# Side-chain preferences of a minibinder against a bacterial globin

The binder covered a largely helical surface of a globin from the Terrabacteria group, rich in aromatic side chains and bordered by loops bearing arginine and proline. Every structure and binding outcome described here was predicted by computation rather than measured.

Target sequence: MSARQPDPADRIELVERPPSAQEAASVYAQVGGDPTFRRLVETFYARIERDPLLRPLFPPDLSEGKENQFLFLTQFFGGPPRYTAKRGHPRLRARHLAFPIGRREAETWLGHMLAAIDEVGIPEPARAQMRNYFAYTARFLQNREP

Starting binder, 89 residues: MSLSFLFYLKVKLEFGDDEEEIKKYLSKYSEEFQKKFYKFKKNGPKEIKKFYEFIKNFKPNLTYEEFLENTAPMIVDFFLDQFYQIFKQ

Predicted structure:
């Protein structure tokens, strides 16, 4: 469907104003906010629990990882800035990357996230945007040598 | 030890262009790894710009300064946390 260009009469009837909050809404708002991201995180971690490759690599108690993932995802996609509130500015913490990043494990992690996005039933275009974010970022951050 | 963009980006975000601090930080790694880091660093700013342009698709009003100061560190922290869990064992 092509959008009709407004003519002068349409502009008079359409009060000149900034886009509505819904028209400018973040992915967070578009998909239903916290409840949707809770379902996404739970769906992702349910897949981890059933994966004999990845489950042993995760801690016995998954609750902290779930909360951190929830806070990050909601904040990144336009929700409240609770991830940085909880974890502080990263430049204040020493972080170690002591081990090689395993391609198999990283790709399997990504696969579970993409599947969880699909299973939760997030509508387009948000679904594609979220899938594209994870696919690009997880691969972009991986090792550059085979 | 393989060099990752995550490692490079972490160093860039923590130390900027402070060559003394970067050298000090890298000194705990092998000389081979240090050479890989400096080889990658030649293209590092271009790779960060690629990452910024990609992230900007999701945050259209995001400036490069805000990306470097806030968004990129948050992304790095999250993925270090996620991948650290996987590799901690």
């Amino acid at each position: 469907m092509s959008a009709r260009q407004p003519d002068p009469a349409d502009r008079i009837e359409l009060v000149e104003r900034p886009p509505s909050a819904q028209e400018a809404a973040s992915v967070y708002a578009q998909v239903g906010g916290d409840p949707t991201f809770r379902r996404l995180v739970e769906t992702f971690y349910a897949r981890i629990e059933r994966d004999p490759l990845l489950r042993p690599l995760f801690p016995p108690d998954l609750s902290e990882g779930k909360e951190n993932q929830f806070l990050f995802l909601t904040q990144f996609f336009g929700g409240p800035p609770r991830y940085t509130a909880k974890r502080g500015h990263p430049r204040l913490r020493a972080r170690h990357l002591a081990f090689p990043i395993g391609r198999r494990e990283a790709e399997t992690w990504l696969g579970h996230m993409l599947a969880a996005i699909d299973e939760v039933g997030i509508p387009e275009p948000a679904r594609a945007q979220m899938r594209n974010y994870f696919a690009y970022t997880a691969r972009f951050l991986q090792n550059r040598e085979p | 030890m393989s060099l990752s963009f995550l490692f490079y980006l972490k160093v860039k975000l923590e130390f900027g262009d402070d060559e003394e601090e970067i050298k000090k930080y890298l000194s705990k790694y092998s000389e081979e790894f240090q050479k890989k880091f400096y080889k990658f660093k030649k293209n590092g700013p271009k790779e960060i710009k690629k990452f910024y342009e990609f992230i900007k698709n999701f945050k259209p009003n995001l400036t490069y300064e805000e990306f470097l100061e806030n968004t990129a560190p948050m992304i790095v922290d999250f993925f270090l946390d996620q991948f650290y869990q996987i590799f901690k064992q």

In the starting model, binder helix 4 lay across target Phe72, Tyr83 and Trp109. Helix 3 covered target Tyr133, Tyr136 and Phe140, and helix 1 met target Leu97 and Leu141. Each variant made paired edits to the current lead, the best binder up to that point, so the contributions of individual edits could only be inferred.

## Helix 1 and the surface around target Leu141

Phe7 to Leu with Lys88 to Gly lowered computed binding relative to the starting design. Phe7 had rested against target Leu97, a contact the smaller leucine did not maintain. Position 88 had no steady partner in either form, although glycine may have loosened the binder's tail.

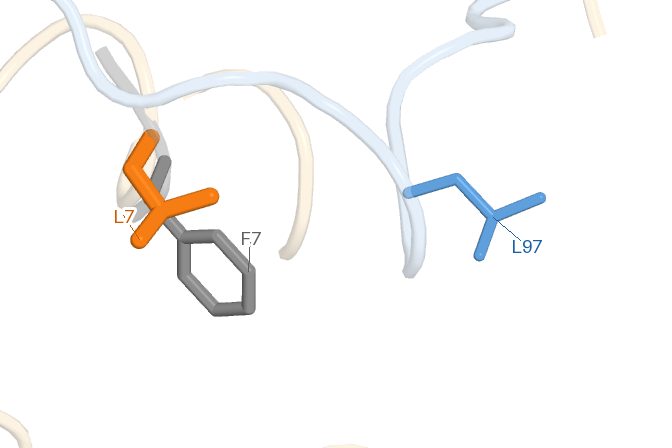
Phe7 to Leu beside target Leu97, with the old side chain gray, the new one orange and the target blue. The close-ups each come from a single predicted structure, whose polar contacts are dashed; some don't hold up in repeat predictions, and the text doesn't count them.

Glu47 to Arg with Phe79 to Trp raised computed binding, and this variant became the current lead. In helix 4, tryptophan kept the contacts with target Trp109, Thr137, Ala138 and Leu141, reached Phe134 and hydrogen-bonded to Tyr133. Its larger ring, which carries a hydrogen-bond donor, plausibly fitted this pocket better. In helix 3, Arg47 traded a salt bridge to target Arg144 for contact with Phe140 and a hydrogen bond to Asn143.

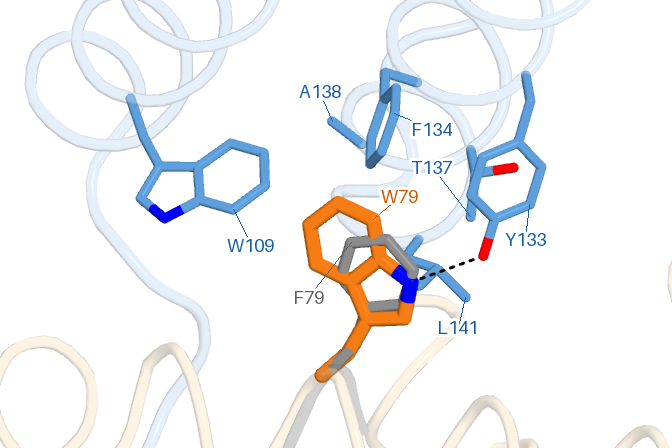
Phe79 to Trp among target Trp109, Tyr133, Phe134 and Leu141.

With Arg47 and Trp79 carried forward, Ser4 to Ile and Leu13 to Met sent computed binding down. Isoleucine, in the N-terminal loop, settled against target Asn143, while residue 13 shifted from target Leu92 to Pro90. Binder Asp77 lost its salt bridge and hydrogen bond to target Arg95, suggesting a poorer fit along that loop.

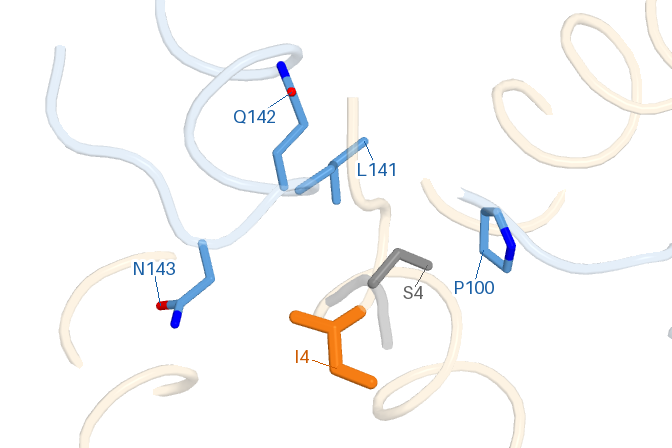
Ser4 to Ile near target Leu141, Gln142 and Asn143.

Computed binding fell with Leu6 to Phe and Ile86 to Ala. The new ring reached target Phe140, but binder residues 5 and 6 both lost their backbone hydrogen bonds to target Leu141. Ala86, in the binder's strand, gained a backbone bond to target Leu57 and lost Ile101. Extra bulk may have displaced the start of helix 1.

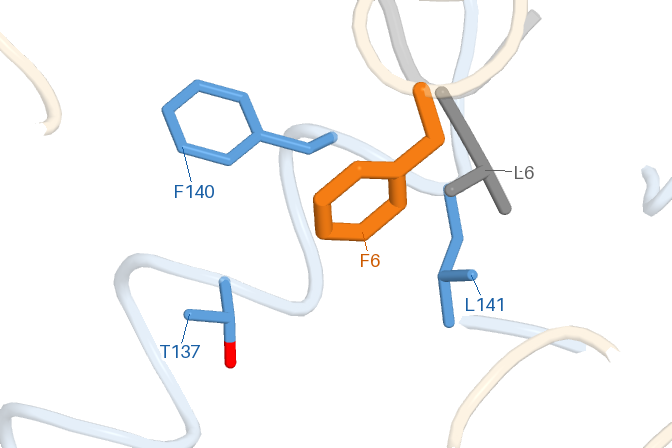
Leu6 to Phe beside target Thr137, Phe140 and Leu141.

Ser4 to Lys with Val76 to Ile reduced computed binding. Lysine only grazed target Leu141, and Ile76 made less contact with target Leu92 than valine had. Neighbouring binder Asp77 lost contacts with target Tyr83, Pro90 and Arg95, so the larger side chain may have disturbed the seating of helix 4.

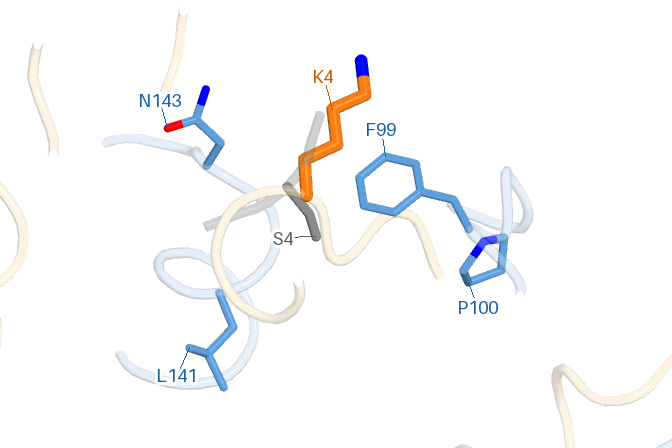
Ser4 to Lys near target Pro100, Leu141 and Asn143.

Ser4 to Leu with Phe5 to Tyr brought computed binding down sharply. Leucine found no stable partner, whereas tyrosine stayed against target Phe140 and Leu141 and reached Asn143. Hydrogen bonds from the residue 5 backbone to target Leu141 and from binder Arg47 to target Asn143 disappeared, which may have outweighed the added contact.

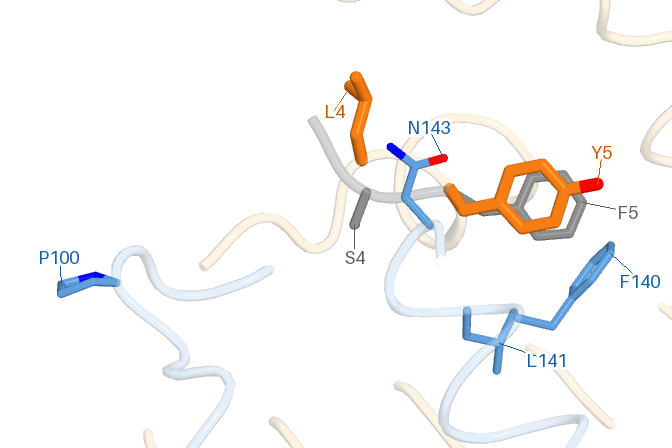
Phe5 to Tyr and Ser4 to Leu with target Phe140, Leu141 and Asn143.

## Helices 3 and 4 on the aromatic surface

Phe54 to Tyr with Phe87 to Met left computed binding about level, and the edits were not kept. Tyr54 stayed on target Tyr136 and exchanged contact with Tyr133 for a hydrogen bond to the Asn132 backbone. Residue 87 let go of target Pro100 and Ile101. Gains and losses may have cancelled.

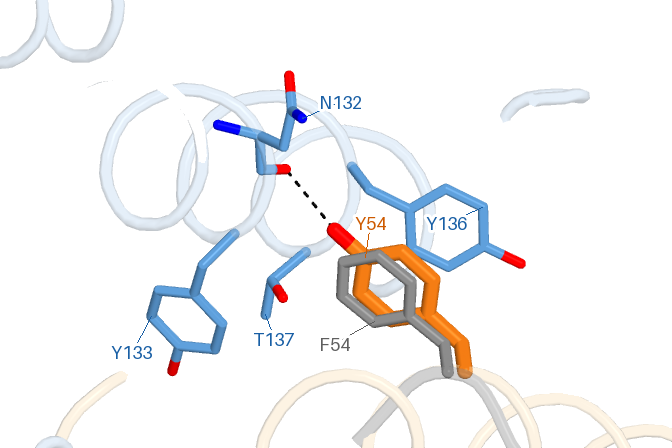
Phe54 to Tyr beside target Asn132, Tyr133 and Tyr136.

Computed binding hardly moved with Phe7 to Met and Phe78 to Met, so the current lead stood. Met7 preserved the contact with target Leu97. Met78 still covered target Gln69, Phe72 and Tyr83 and added Asn68, although a hydrogen bond to Tyr83 was lost. Flexible hydrophobic chains apparently could substitute for both rings.

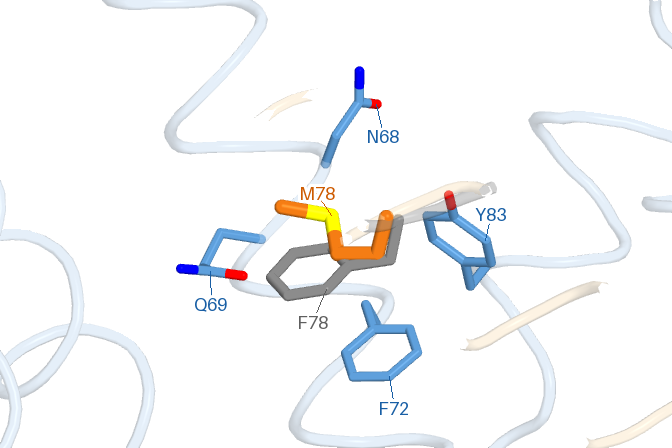
Phe78 to Met among target Asn68, Gln69, Phe72 and Tyr83.

Ile75 to Trp with Asp81 to Trp caused a large drop in computed binding. Residue 75 left target Phe72 and Phe76 for Tyr133, Thr137 and Phe140, and neutral Trp81 could not keep the salt bridge to target Arg87. Helix 1 also lost both backbone bonds to target Leu141, as though the bulky rings had shifted the binder.

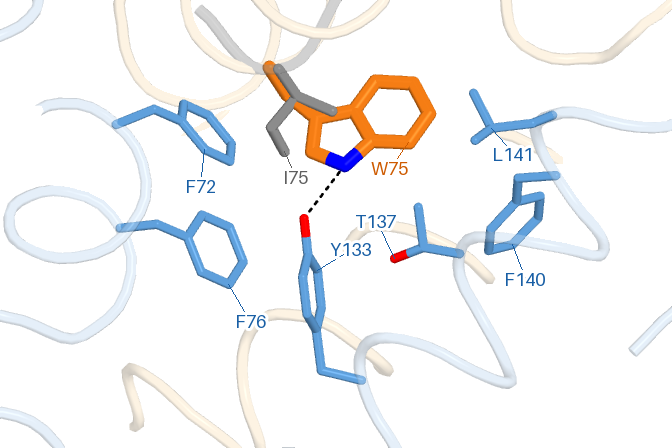
Ile75 to Trp with target Phe72, Phe76, Tyr133 and Phe140.

Tyr29 to Asp with Met74 to Ala made little difference to computed binding and was not retained. Loop residue Tyr29 had only brushed target Leu97. Met74, however, had lain against target Phe72, Gln75, Phe76, Tyr83 and Thr84, a patch that alanine scarcely reached. The contacts did not explain this tolerance.

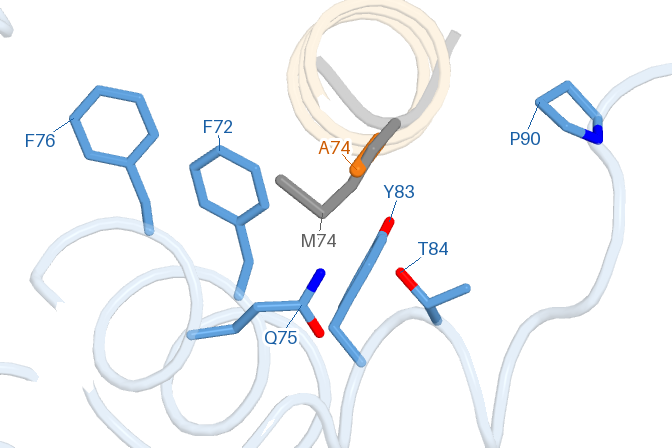
Met74 to Ala facing target Phe72, Gln75, Phe76 and Tyr83.

## The flanking contacts and the binder's strand

Computed binding went down steeply with Leu6 to Trp and Lys59 to Leu. Residue 6 moved from target Leu141 to Phe140, and helix 1 again lost its backbone bonds to Leu141. In the loop after helix 3, Leu59 lacked the amine to replace lysine's hydrogen bond to the target Phe76 backbone. Either loss could have mattered.

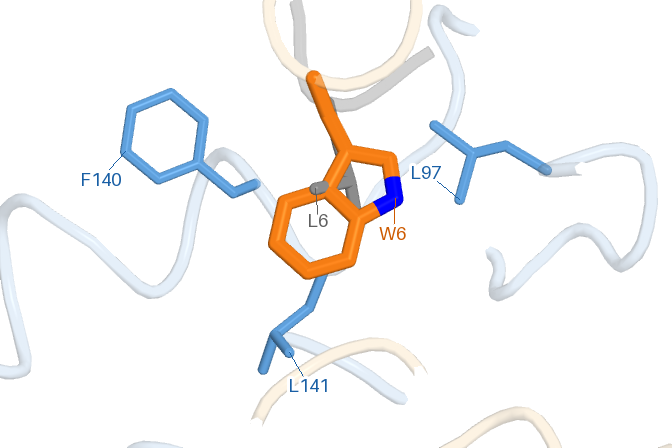
Leu6 to Trp near target Leu97, Phe140 and Leu141.

Phe54 to Ile with Phe83 to His lowered computed binding. Residue 54 left target Tyr133 and Tyr136 for Phe140, giving up contact between aromatic rings. His83 remained against target Ile101 and Trp109, but its polar ring may have suited those hydrophobic neighbours less well.

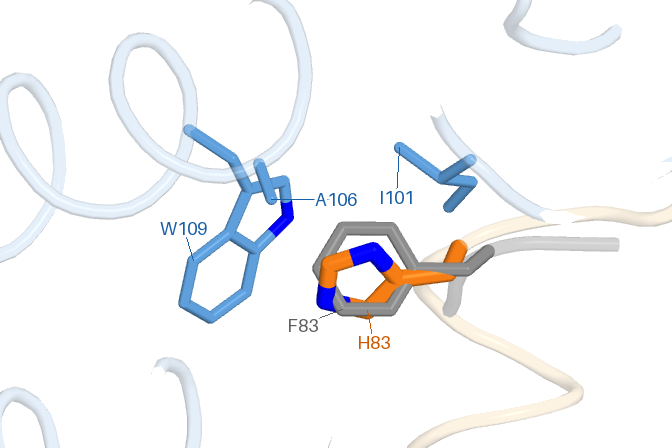
Phe83 to His beside target Ile101, Ala106 and Trp109.

With Leu6 to Ser and Lys10 to Arg, computed binding declined. Serine kept the backbone bond to target Leu141 but offered less nonpolar surface. Arg10 moved a hydrogen bond from the backbone of target Leu92 to that of Arg91, lost Leu97 and approached Arg95, where like charges may have repelled.

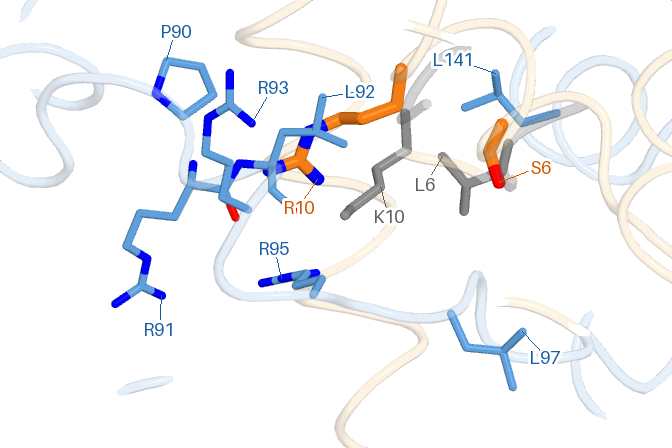
Lys10 to Arg and Leu6 to Ser with target Arg91, Leu92, Arg95 and Leu141.

Ser4 to Leu with Lys59 to Ala cut computed binding substantially. Leu4 only skimmed target Leu141, much as serine had, while residue 59 lost both its packing and its hydrogen bond at target Phe76. Binder Asp77 and Leu80 also parted from target Arg95, suggesting effects beyond the edited sites.

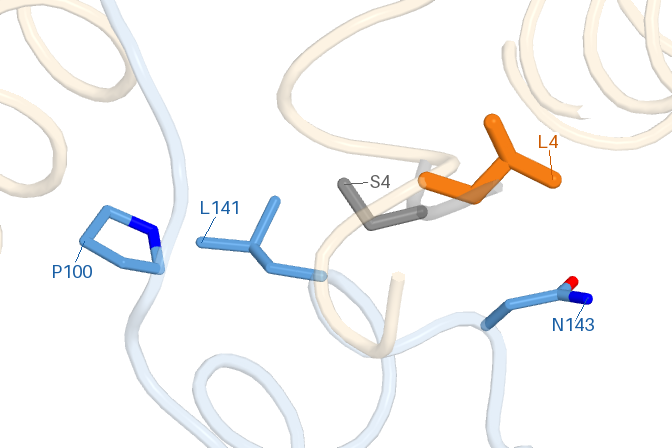
Ser4 to Leu near target Pro100, Leu141 and Asn143.

Computed binding held roughly steady with Phe40 to Met and Gln82 to Glu, and the current lead was kept. Met40 touched target Asn143 as phenylalanine had. Residue 82 switched its hydrogen bond from target Gln69 to Trp109, apparently an even exchange.

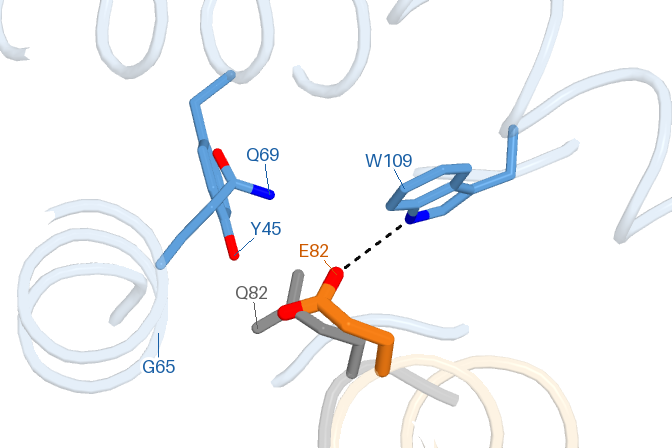
Gln82 to Glu with target Gln69 and Trp109.

Phe51 to His with Lys59 to Gln drove computed binding far down. Phe51 had covered target Thr137, Phe140 and Leu141, whereas the more polar histidine met only Tyr136. Gln59 kept the hydrogen bond to target Phe76 but no longer lay against that residue. Lost nonpolar contact at either site was a plausible cause.

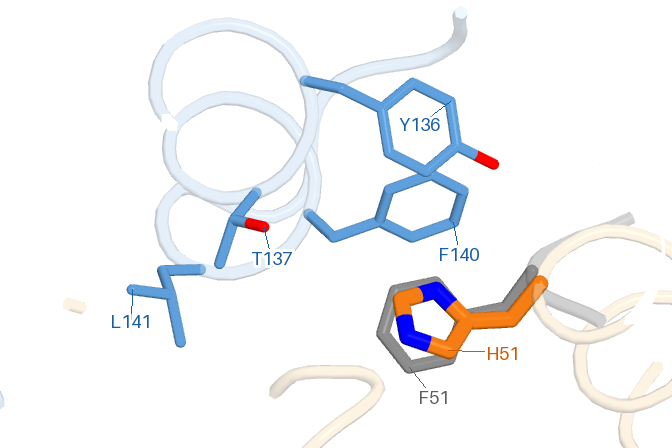
Phe51 to His among target Tyr136, Thr137, Phe140 and Leu141.

Computed binding went up with Leu80 to Ile and Gln85 to Phe, and both edits entered the current lead. Ile80 kept target Leu97 and released Arg95, while Phe85, in the strand, kept target Leu57 and released Phe58. Binder Arg47 gained a hydrogen bond to the target Phe140 backbone. A nonpolar ring may have suited Leu57 better than an amide, but the contacts gave no clear explanation.

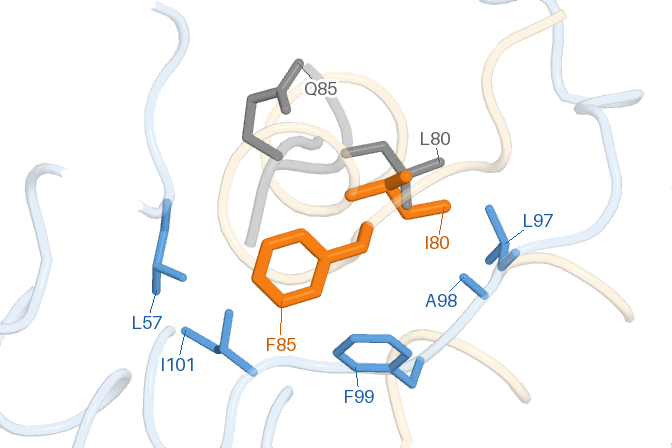
Gln85 to Phe and Leu80 to Ile near target Leu57 and Leu97, with the old binder laid onto the new pose.

## The whole interface

The best design combined Glu47 to Arg, Phe79 to Trp, Leu80 to Ile and Gln85 to Phe. Its computed binding was far above that of the starting binder, and its interface was predicted with confidence.

Final sequence: MSLSFLFYLKVKLEFGDDEEEIKKYLSKYSEEFQKKFYKFKKNGPKRIKKFYEFIKNFKPNLTYEEFLENTAPMIVDFWIDQFYFIFKQ

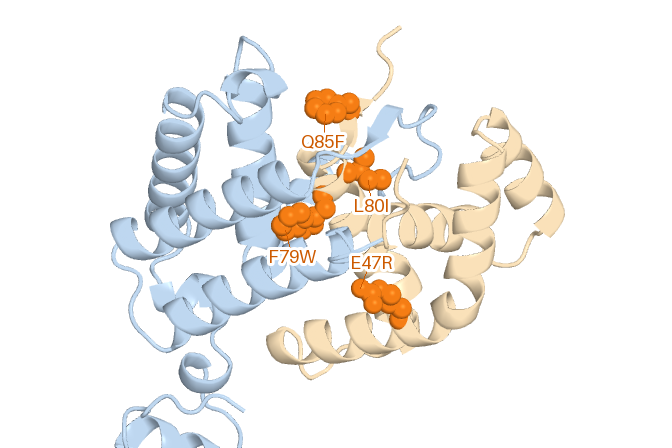
The final complex, with the target pale blue, the binder pale orange and side chains that differ from the start as orange spheres.

Within the limits of paired edits, the predictions favored a hydrophobic helix 4, with Trp79 in the pocket between target Trp109 and Tyr133, compact Ile75 against target Phe72 and Phe76, and Phe83 against target Ile101. Binder Arg47, Ile80 and Phe85 also belonged to favored pairs. On helix 3, the models preferred phenylalanine at 51 and an aromatic ring at 54. They also favored backbone hydrogen bonds from binder Phe5 and Leu6 to target Leu141, binder Lys59 both touching and hydrogen-bonding to target Phe76, and acidic residues at 77 and 81 facing target Arg87.

Methionine at binder positions 7, 40, 78 and 87, alanine at 74 and glutamate at 82 appeared tolerated. The predictions argued against tryptophans at 75 and 81 together, histidine in the hydrophobic sites at 51 and 83, and positive charge close to target Arg95. Every variant that replaced binder Ser4, Leu6 or Lys59 lowered computed binding, although the sparse contacts of Ser4 offered no reason for a preference there.